Substitutions in an antibody Fv against a Liparis tanakae MADF domain-containing protein

Target sequence: MNAIEELLSEEVRRYEHLYNPSMAGYKDAQMASNSWREISSNVVLAVDLCLKMWRKLRDKYVREKKAILLPFVIAFLVGRTCI

Starting Fv, with its heavy (H:) and light (L:) chains each numbered sequentially: VH: QVQLQQSDAELVKPGASVKISCKASGYIFTWYTMHWAKQKPEQGLEWIGYITPVFGIAKYNEKFKGKATLTADKSSSTAYMQLNSLTSEDSAVYFCKRGFRDHWGQGTTLTVSS VL: DIQMTQSPASLSVSVGETVTITCRASENIDDDLAWYQQKQGKSPQLLVYAADSLADGVPSRFSGSGSGTQYSLKINSLQSEDFGSYYCQHDDITTQTFGGGTRLEIK

Predicted starting complex, target first:
């Protein structure tokens, strides 16, 4: 991963409700929207760029780990936000 | 509801500059990049670059560095593209487009006549 | 820079037929590939993103497929409203490249 991808991954990890189905706020569109705004500010990328980069990183990680639960959980959250 | 309203067609002389506007409505302007594309008659689409309005940072297709300058005004939710040193090769329809989702402006026709 | 080679350049087909348009990238683009439809005098409209995801409101007779350097758009049971031009696009965060386009004419 390059430096921006590493920074983005660290920021997303701070907002576990974006990808962990056991967390409060999982599938909460407003919490997801608020978190992506904060992530965008911290990595200095537009929200739409953050989402595109994150979807790419997450899809690569899921394919390499073959984790069944992670793919459809995170994909729903990202695909369901107003962005 | 998402709308991108571009400025009117321009007829200009070689060597001049032009500034095309793209006014956005129906969404949070600062959340999305704004892309610009060129389409000459009976030719394909060519990507020019994008502006990140929240930070004022632009990225360009190498072919358009020095030709195009992308800016945005957050207070009016308007993106701009300035084209410099115009020649007949710059005659085209220019589109703005919101991010990676499907919302395009209506196009602005630029005619550079000698 | 990534080159996008789209073929064919034009097609003349009848309503009800199945059409396949292809797009080849000069290097692996990791499914960062979109398909657009453009009617004459209109702005392009997104059909497919991420190689195989249908955009909202796009009829199910459209489908995208492929990976790596080879991608396709398929139109099953062509309708009269499907004529126009089609473009593939590599839409990475840093670079964007359109294919040369395919003009689809209904015979």
């Amino acid at each position: 991963m390059n430096a921006i991808e590493e920074l983005l991954s660290e920021e997303v990890r701070r907002y576990e409700h974006l990808y962990n189905p056991s967390m409060a706020g999982y599938k909460d569109a407003q919490m997801a929207s608020n978190s992506w705004r904060e992530i965008s500010s911290n990595v200095v990328l537009a929200v739409d760029l953050c989402l595109k980069m994150w979807r790419k990183l997450r899809d690569k990680y899921v394919r390499e780990k073959k984790a069944i639960l992670l793919p459809f959980v995170i994909a729903f959250l990202v695909g369901r936000t107003c962005i | 509801q998402v709308q991108l309203q571009q400025s009117d067609a321009e007829l200009v002389k070689p060597g001049a500059s032009v500034k095309i506007s793209c006014k956005a409505s129906g969404y949070i302007f600062t959340w999305y990049t704004m892309h610009w594309a060129k389409q000459k008659p009976e030719q394909g689409l060519e990507w020019i670059g994008y502006i990140t309005p929240v930070f004022g940072i632009a990225k360009y297709n190498e072919k358009f560095k020095g030709k195009a300058t992308l800016t945005a005004d957050k207070s009016s939710s308007t993106a701009y593209m300035q084209l410099n040193s115009l020649t007949s090769e710059d005659s085209a329809v220019y589109f703005c487009k919101r991010g990676f989702r499907d919302h395009w402006g209506q196009g602005t026709t630029l005619t550079v006549s000698s | 820079d990534i080159q996008m080679t789209q073929s064919p350049a034009s097609l003349s087909v009848s309503v009800g037929e199945t059409v396949t348009i292809t797009c080849r990238a000069s290097e692996n683009i990791d499914d960062d590939l979109a398909w657009y439809q453009q009617k004459q005098g209109k702005s392009p409209q997104l059909l497919v993103y991420a190689a195989d995801s249908l955009a909202d409101g796009v009829p199910s007779r459209f489908s995208g497929s492929g990976s790596g350097t080879q991608y396709s758009l398929k139109i099953n049971s062509l309708q009269s409203e499907d004529f126009g031009s089609y473009y593939c696009q590599h839409d990475d965060i840093t670079t964007q490249t359109f294919g040369g386009g395919t003009r689809l004419e209904i015979k």

All structures and outcomes below were computed rather than measured, and may not reflect real binding.

Trial 1. The L:T94->F variant was predicted to bind more tightly than the starting design. The CDR-L3 threonine had made no steady contact, whereas the phenyl ring reached target L45 and M53, probably covering a nonpolar patch. Nearby, L:D92 gained a salt bridge to target K56, and L:I93 came against the same lysine. The substitution was carried forward.

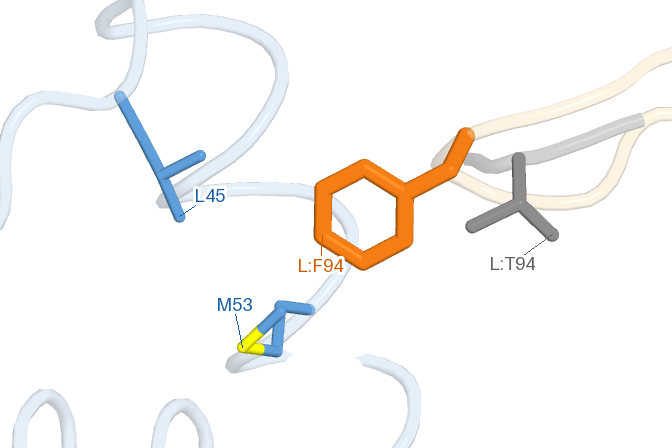
L:T94->F beside target L45 and M53, with the old side chain gray, the new one orange and target residues blue. Throughout, dashed lines are the polar contacts of just the one model drawn; only those that persist from model to model count as bonds in the text.

Trial 2. Together, H:T33->D, L:D91->S and L:F94->L greatly weakened predicted binding relative to the best design so far. H:T33 in CDR-H1 had hydrogen-bonded to target D48 and touched L49, L:D91 had formed a salt bridge with target K52, and L:F94 had covered target L45 and M53. The variant could not be placed reliably on the target. Added negative charge near D48, the removed carboxylate and the lost ring were all plausible causes. None was kept.

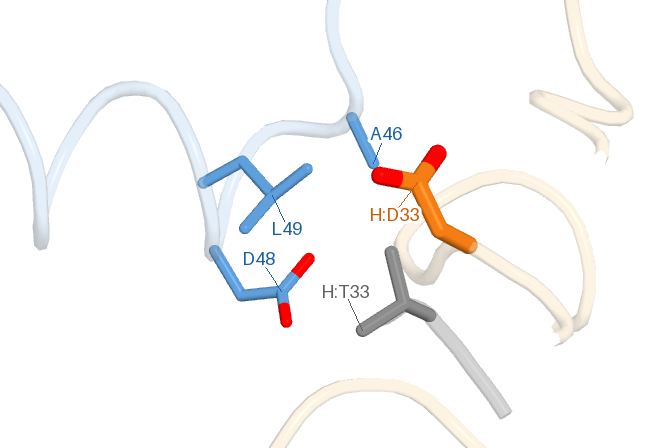
H:T33->D with target A46, D48 and L49.

Trial 3. With H:Y32->D, binding was expected to fall far below that of the best design so far. The CDR-H1 tyrosine had rested against target D48, and the variant had no dependable bound arrangement. Repulsion between the carboxylates may have contributed in this background, but there were no new contacts to confirm it. Tyrosine stayed.

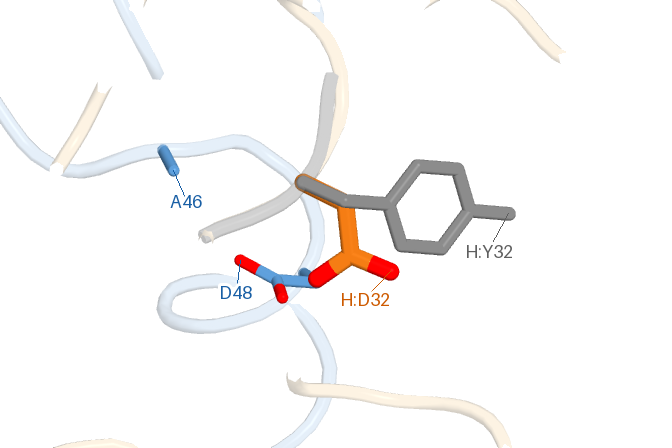
H:Y32->D, laid onto the earlier design's pose, with target A46 and D48.

Trial 4. The variant combining H:W31->Y, H:Y32->K and L:D30->F was predicted to bind far less tightly than the best design so far. H:Y31 traded tryptophan's contact with target S33 for a hydrogen bond to R37, while still touching V47 and keeping the backbone hydrogen bonds to V47 and D48. H:K32 lay against target D48 without forming a salt bridge. In CDR-L1, L:D30 had grazed target R63, and phenylalanine found no steady partner. These modest changes did not explain so large a drop, and the set was discarded.

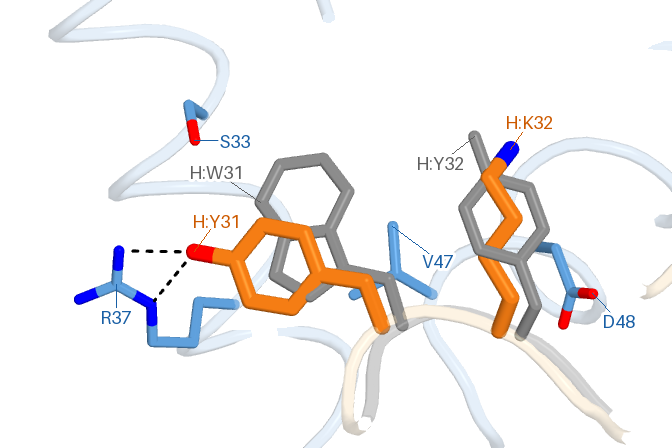
H:W31->Y and H:Y32->K with target S33, R37, V47 and D48.

Trial 5. The predicted effect of L:F94->M was to weaken binding. Methionine did not hold the ring's contacts with target L45 and M53. H:F100 also lost touch with target D48, and L:I93 with target K56. A flexible nonpolar chain seemed a poor replacement for a flat ring, and phenylalanine was retained.

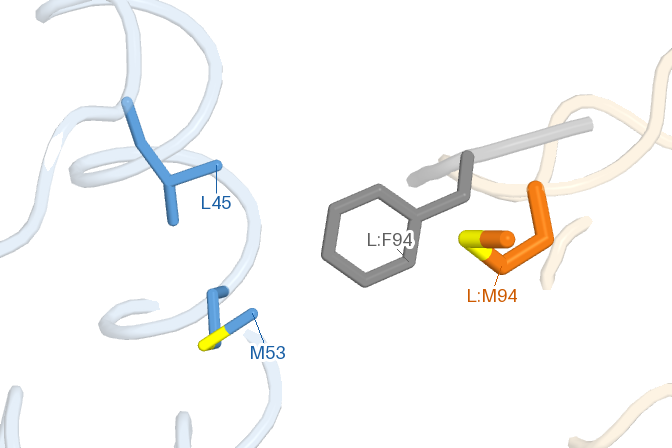
L:F94->M with target L45 and M53.

Trial 6. For L:F94->K, binding was expected to decrease sharply from the best design so far. Lysine made no lasting contact, the Fv shifted on the target, and L:I93 again parted from target K56. A charged side chain was probably ill suited to the nonpolar surface of target L45 and M53, so it was dropped.

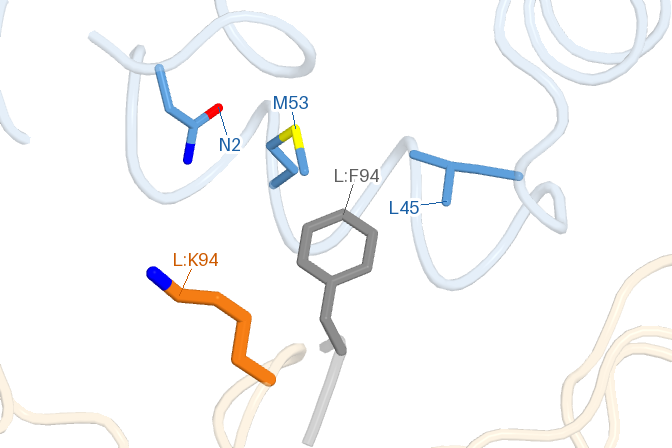
L:F94->K with target N2, L45 and M53.

Trial 7. The H:W31->L variant was predicted to bind about as tightly as the best design so far. Leucine touched target R37 in place of S33, and preserved both the V47 contact and the backbone hydrogen bonds to V47 and D48. This suggested that the main chain did much of the work here and the large indole was dispensable. With no gain, the substitution was not adopted.

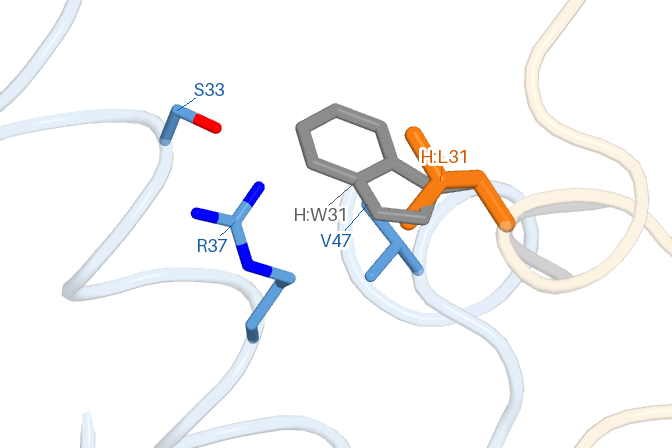
H:W31->L with target S33, R37 and V47.

Trial 8. L:F94->Y weakened binding in the prediction. Tyrosine lost target L45 and only brushed N2, I4 and M53. The L:D92 salt bridge and L:I93 contact with target K56 disappeared, as did the contact of H:F100 with target D48. The added hydroxyl may have kept the ring from settling on the nonpolar patch. Phenylalanine remained.

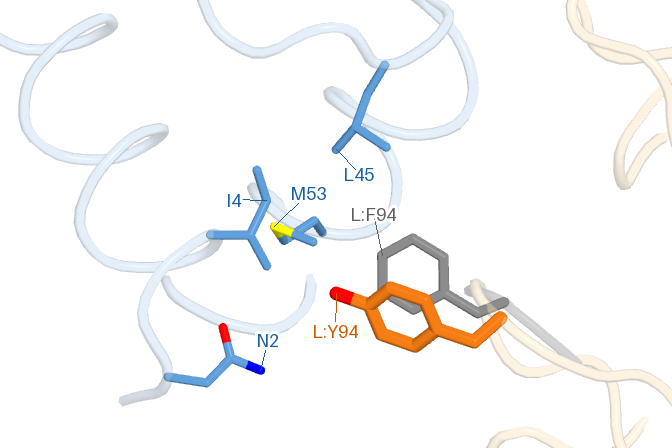
L:F94->Y with target N2, I4, L45 and M53.

Trial 9. After H:F100->M, binding was expected to drop below that of the best design so far. The CDR-H3 ring had lain against target D48, L49 and K52, while methionine merely skimmed D48 and K52. H:T33 sat less closely against target D48, L:D32 less closely against target K56, and the L:D92 salt bridge was lost. The ring's bulk probably helped seat both chains, and it was kept.

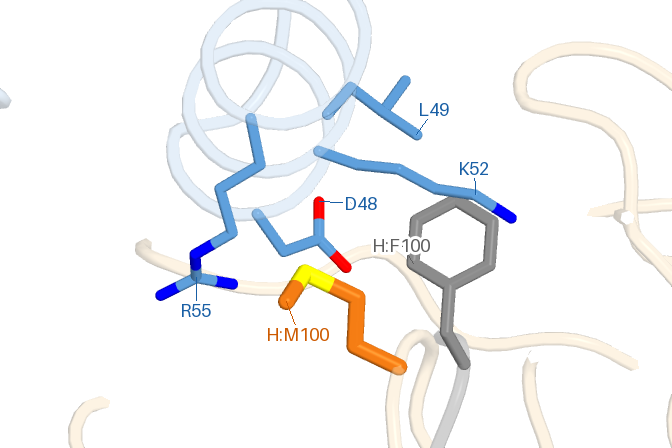
H:F100->M with target D48, L49, K52 and R55.

Trial 10. The L:D32->T variant was predicted to bind less tightly than the best design so far. This CDR-L1 aspartate had formed salt bridges with target K52 and K56, lysines one helical turn apart. Neutral threonine made no steady contact, so the lost charge pairing was the likely cost. Aspartate stayed.

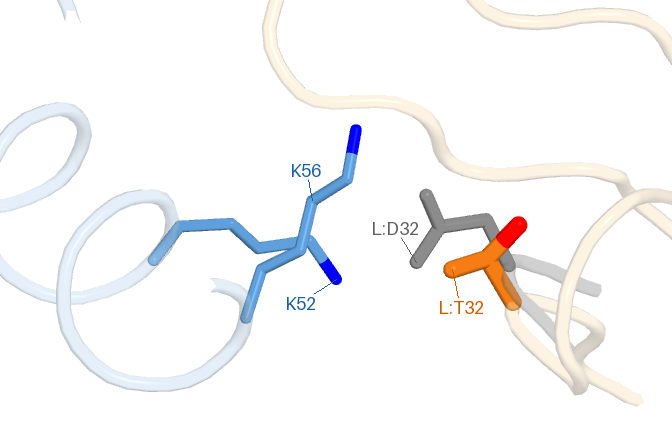
L:D32->T with target K52 and K56.

Trial 11. The computed effect of H:Y50->S was weaker binding. The CDR-H2 tyrosine had leaned on target L49, which serine was apparently too short to reach. L:D30 gained a salt bridge to target K56, but L:D92 and L:I93 lost their hold on that lysine, and H:T33 sat less snugly against target D48. The substitution was discarded.

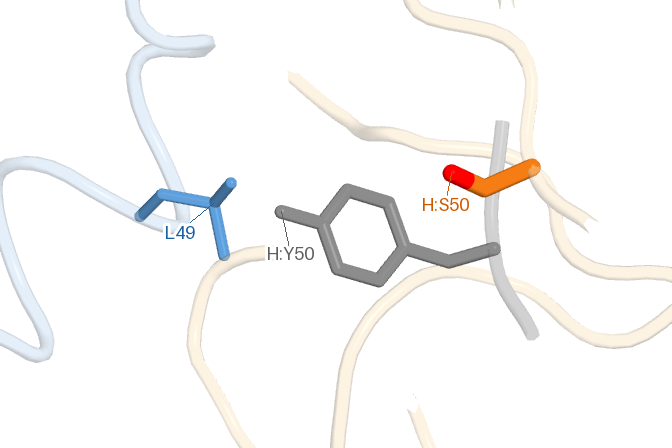
H:Y50->S with target L49.

Trial 12. With H:F55->L, binding was expected to decrease greatly relative to the best design so far. The CDR-H2 phenylalanine had covered V44 and L45 in a target loop, and the variant could not be positioned with confidence. The smaller leucine may have offered too little surface, although that could not be checked against new contacts. The ring was retained.

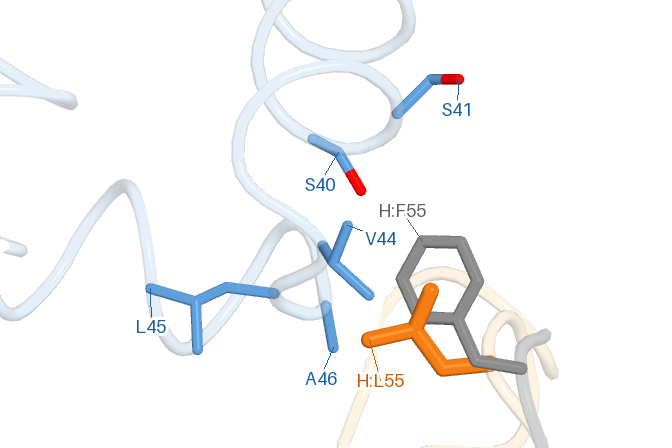
H:F55->L, laid onto the earlier design's pose, with target S40, S41, V44, L45 and A46.

Trial 13. The variant carrying H:F55->L, L:D32->E and L:D91->Q was predicted to bind far less tightly than the best design so far. The original residues had provided the ring against target V44 and L45 and salt bridges to target K52 and K56. No reliable complex emerged. Because H:F55->L alone had already produced such a drop, little could be learned about lengthening L:D32 or neutralizing L:D91. All three were dropped.

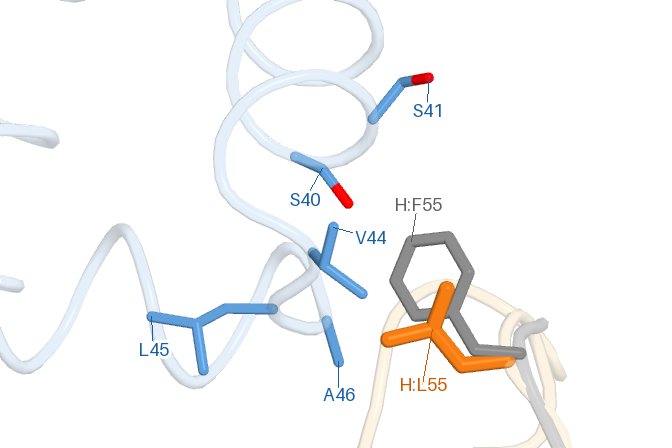
H:F55->L, overlaid on the earlier design's pose, with target S40, S41, V44, L45 and A46.

Trial 14. H:W31->D strengthened predicted binding. Aspartate gave up the contact with target S33 and formed a salt bridge with R37, while keeping the V47 contact and the backbone hydrogen bonds to V47 and D48. Leucine had touched R37 without benefit, so the complementary charge probably made the difference. This variant became the best design so far.

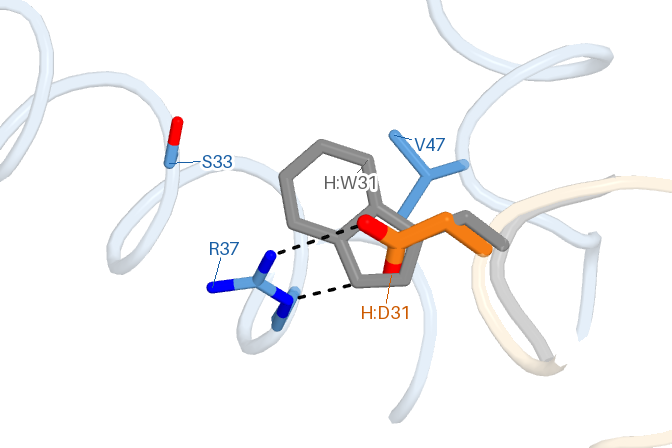
H:W31->D with target S33, R37 and V47.

Trial 15. With H:Y32->D, H:T52->S and L:I93->T together, binding was expected to increase over the best design so far. H:D32 stayed against target D48 despite their like charges. H:S52 only brushed target A46 and L49, where threonine had sat firmly against A46, and neighboring H:V54 took up that contact. L:T93 kept target K52 and M53 but let go of K56, while L:F94 gained target L49. The smaller side chains may have let their neighbors settle closer, but none could be credited individually. H:Y32->D had been very unfavorable in trial 3, so its effect appeared to depend on the surrounding sequence. All three were carried forward.

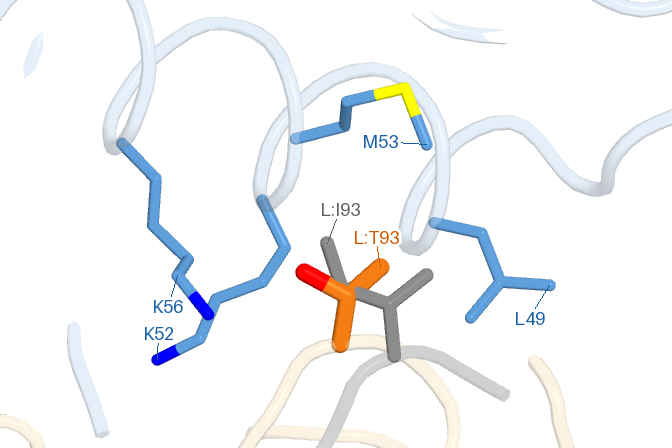
L:I93->T with target L49, K52, M53 and K56.

Trial 16. On this new background, the H:F55->L variant was predicted to bind less tightly than the best design so far, a milder loss than in trial 12. Leucine still reached target V44 and L45, and L:D31 gained a salt bridge to target R63, but H:V54 lost target A46. The larger ring probably seated CDR-H2 better against the target loop, and it stayed.

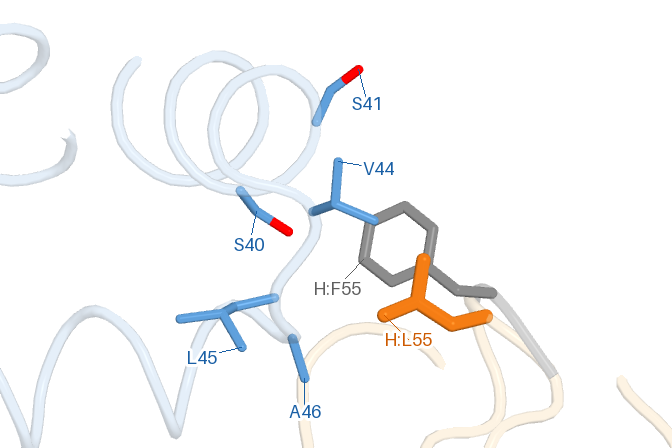
H:F55->L with target S40, S41, V44, L45 and A46.

Trial 17. The joint effect of H:F100->Y, L:D91->G and L:D92->S was to weaken predicted binding. H:Y100 kept target L49 and K52 but lost D48 and I83. L:G91 preserved the backbone hydrogen bond to target K52, by then the aspartate's only contact. L:S92 lost the salt bridge to target K56 and just grazed K52. L:T93 moved from target K52 to L49, L:F94 left L49, and L:D32 sat less closely against K56. The lost charge pair and reduced ring contact could both have mattered, and the set was not kept.

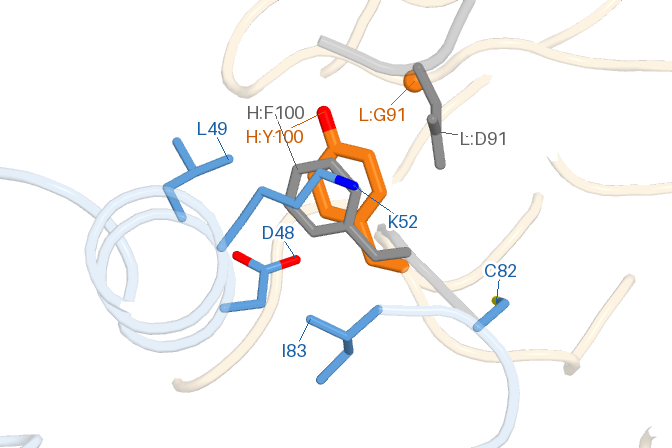
H:F100->Y and L:D91->G with target D48, L49, K52, C82 and I83.

Trial 18. With L:D92->W, binding was expected to decrease relative to the best design so far. Tryptophan lay against target K56 but could not replace the salt bridge. L:D91 and L:F94 drew closer to target K52, while L:T93 lost K52 and M53, and L:F94 lost target L45. The bulky indole probably disturbed the fit of CDR-L3 as well as removing a useful charge. Aspartate was retained.

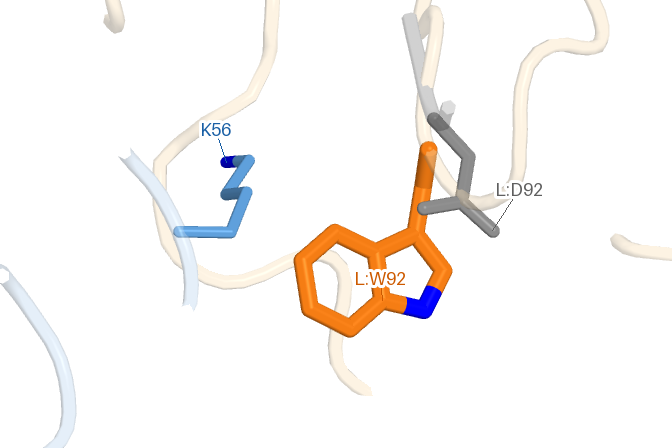
L:D92->W with target K56.

The best design overall came from trial 15. It carried H:W31->D, H:Y32->D, H:T52->S, L:I93->T and L:T94->F, and was predicted to bind far more tightly than the start, with a confidently modelled interface.

Final design: VH: QVQLQQSDAELVKPGASVKISCKASGYIFTDDTMHWAKQKPEQGLEWIGYISPVFGIAKYNEKFKGKATLTADKSSSTAYMQLNSLTSEDSAVYFCKRGFRDHWGQGTTLTVSS VL: DIQMTQSPASLSVSVGETVTITCRASENIDDDLAWYQQKQGKSPQLLVYAADSLADGVPSRFSGSGSGTQYSLKINSLQSEDFGSYYCQHDDTFTQTFGGGTRLEIK

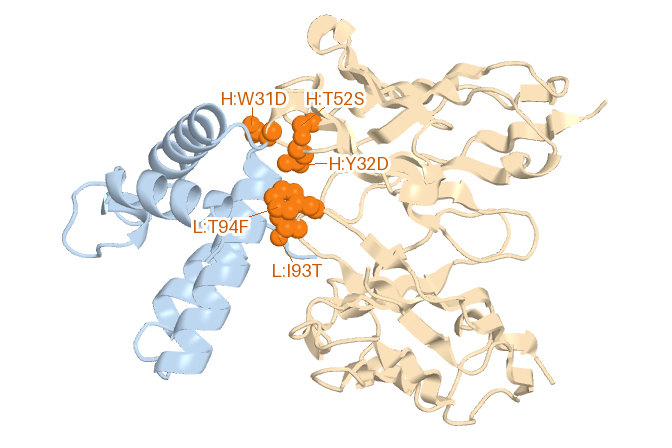
The whole final complex, with the target pale blue, the binder pale orange and side chains that differ from the start as orange spheres.

The predictions favored aromatic rings over the target's nonpolar surface: L:F94 on L45, L49 and M53, H:F55 on V44 and L45, H:F100 around L49 and K52, and H:Y50 on L49. Smaller or more flexible replacements fared worse at each position, and at L:94 so did an added hydroxyl or a positive charge.

They also favored aspartates facing the target's basic residues: H:D31 at R37, L:D32 at K52 and K56, and L:D92 at K56. Hydrogen bonds from the backbones of H:31 and L:91, and from H:T33 to target D48, persisted in the final design, though their value was never isolated. H:D32, H:S52 and L:T93 were supported only as a group, and aspartate beside target D48 was not a generally safe choice. The changes the predictions most consistently argued against were shrinking the rings and removing the charges that paired with the target's lysines.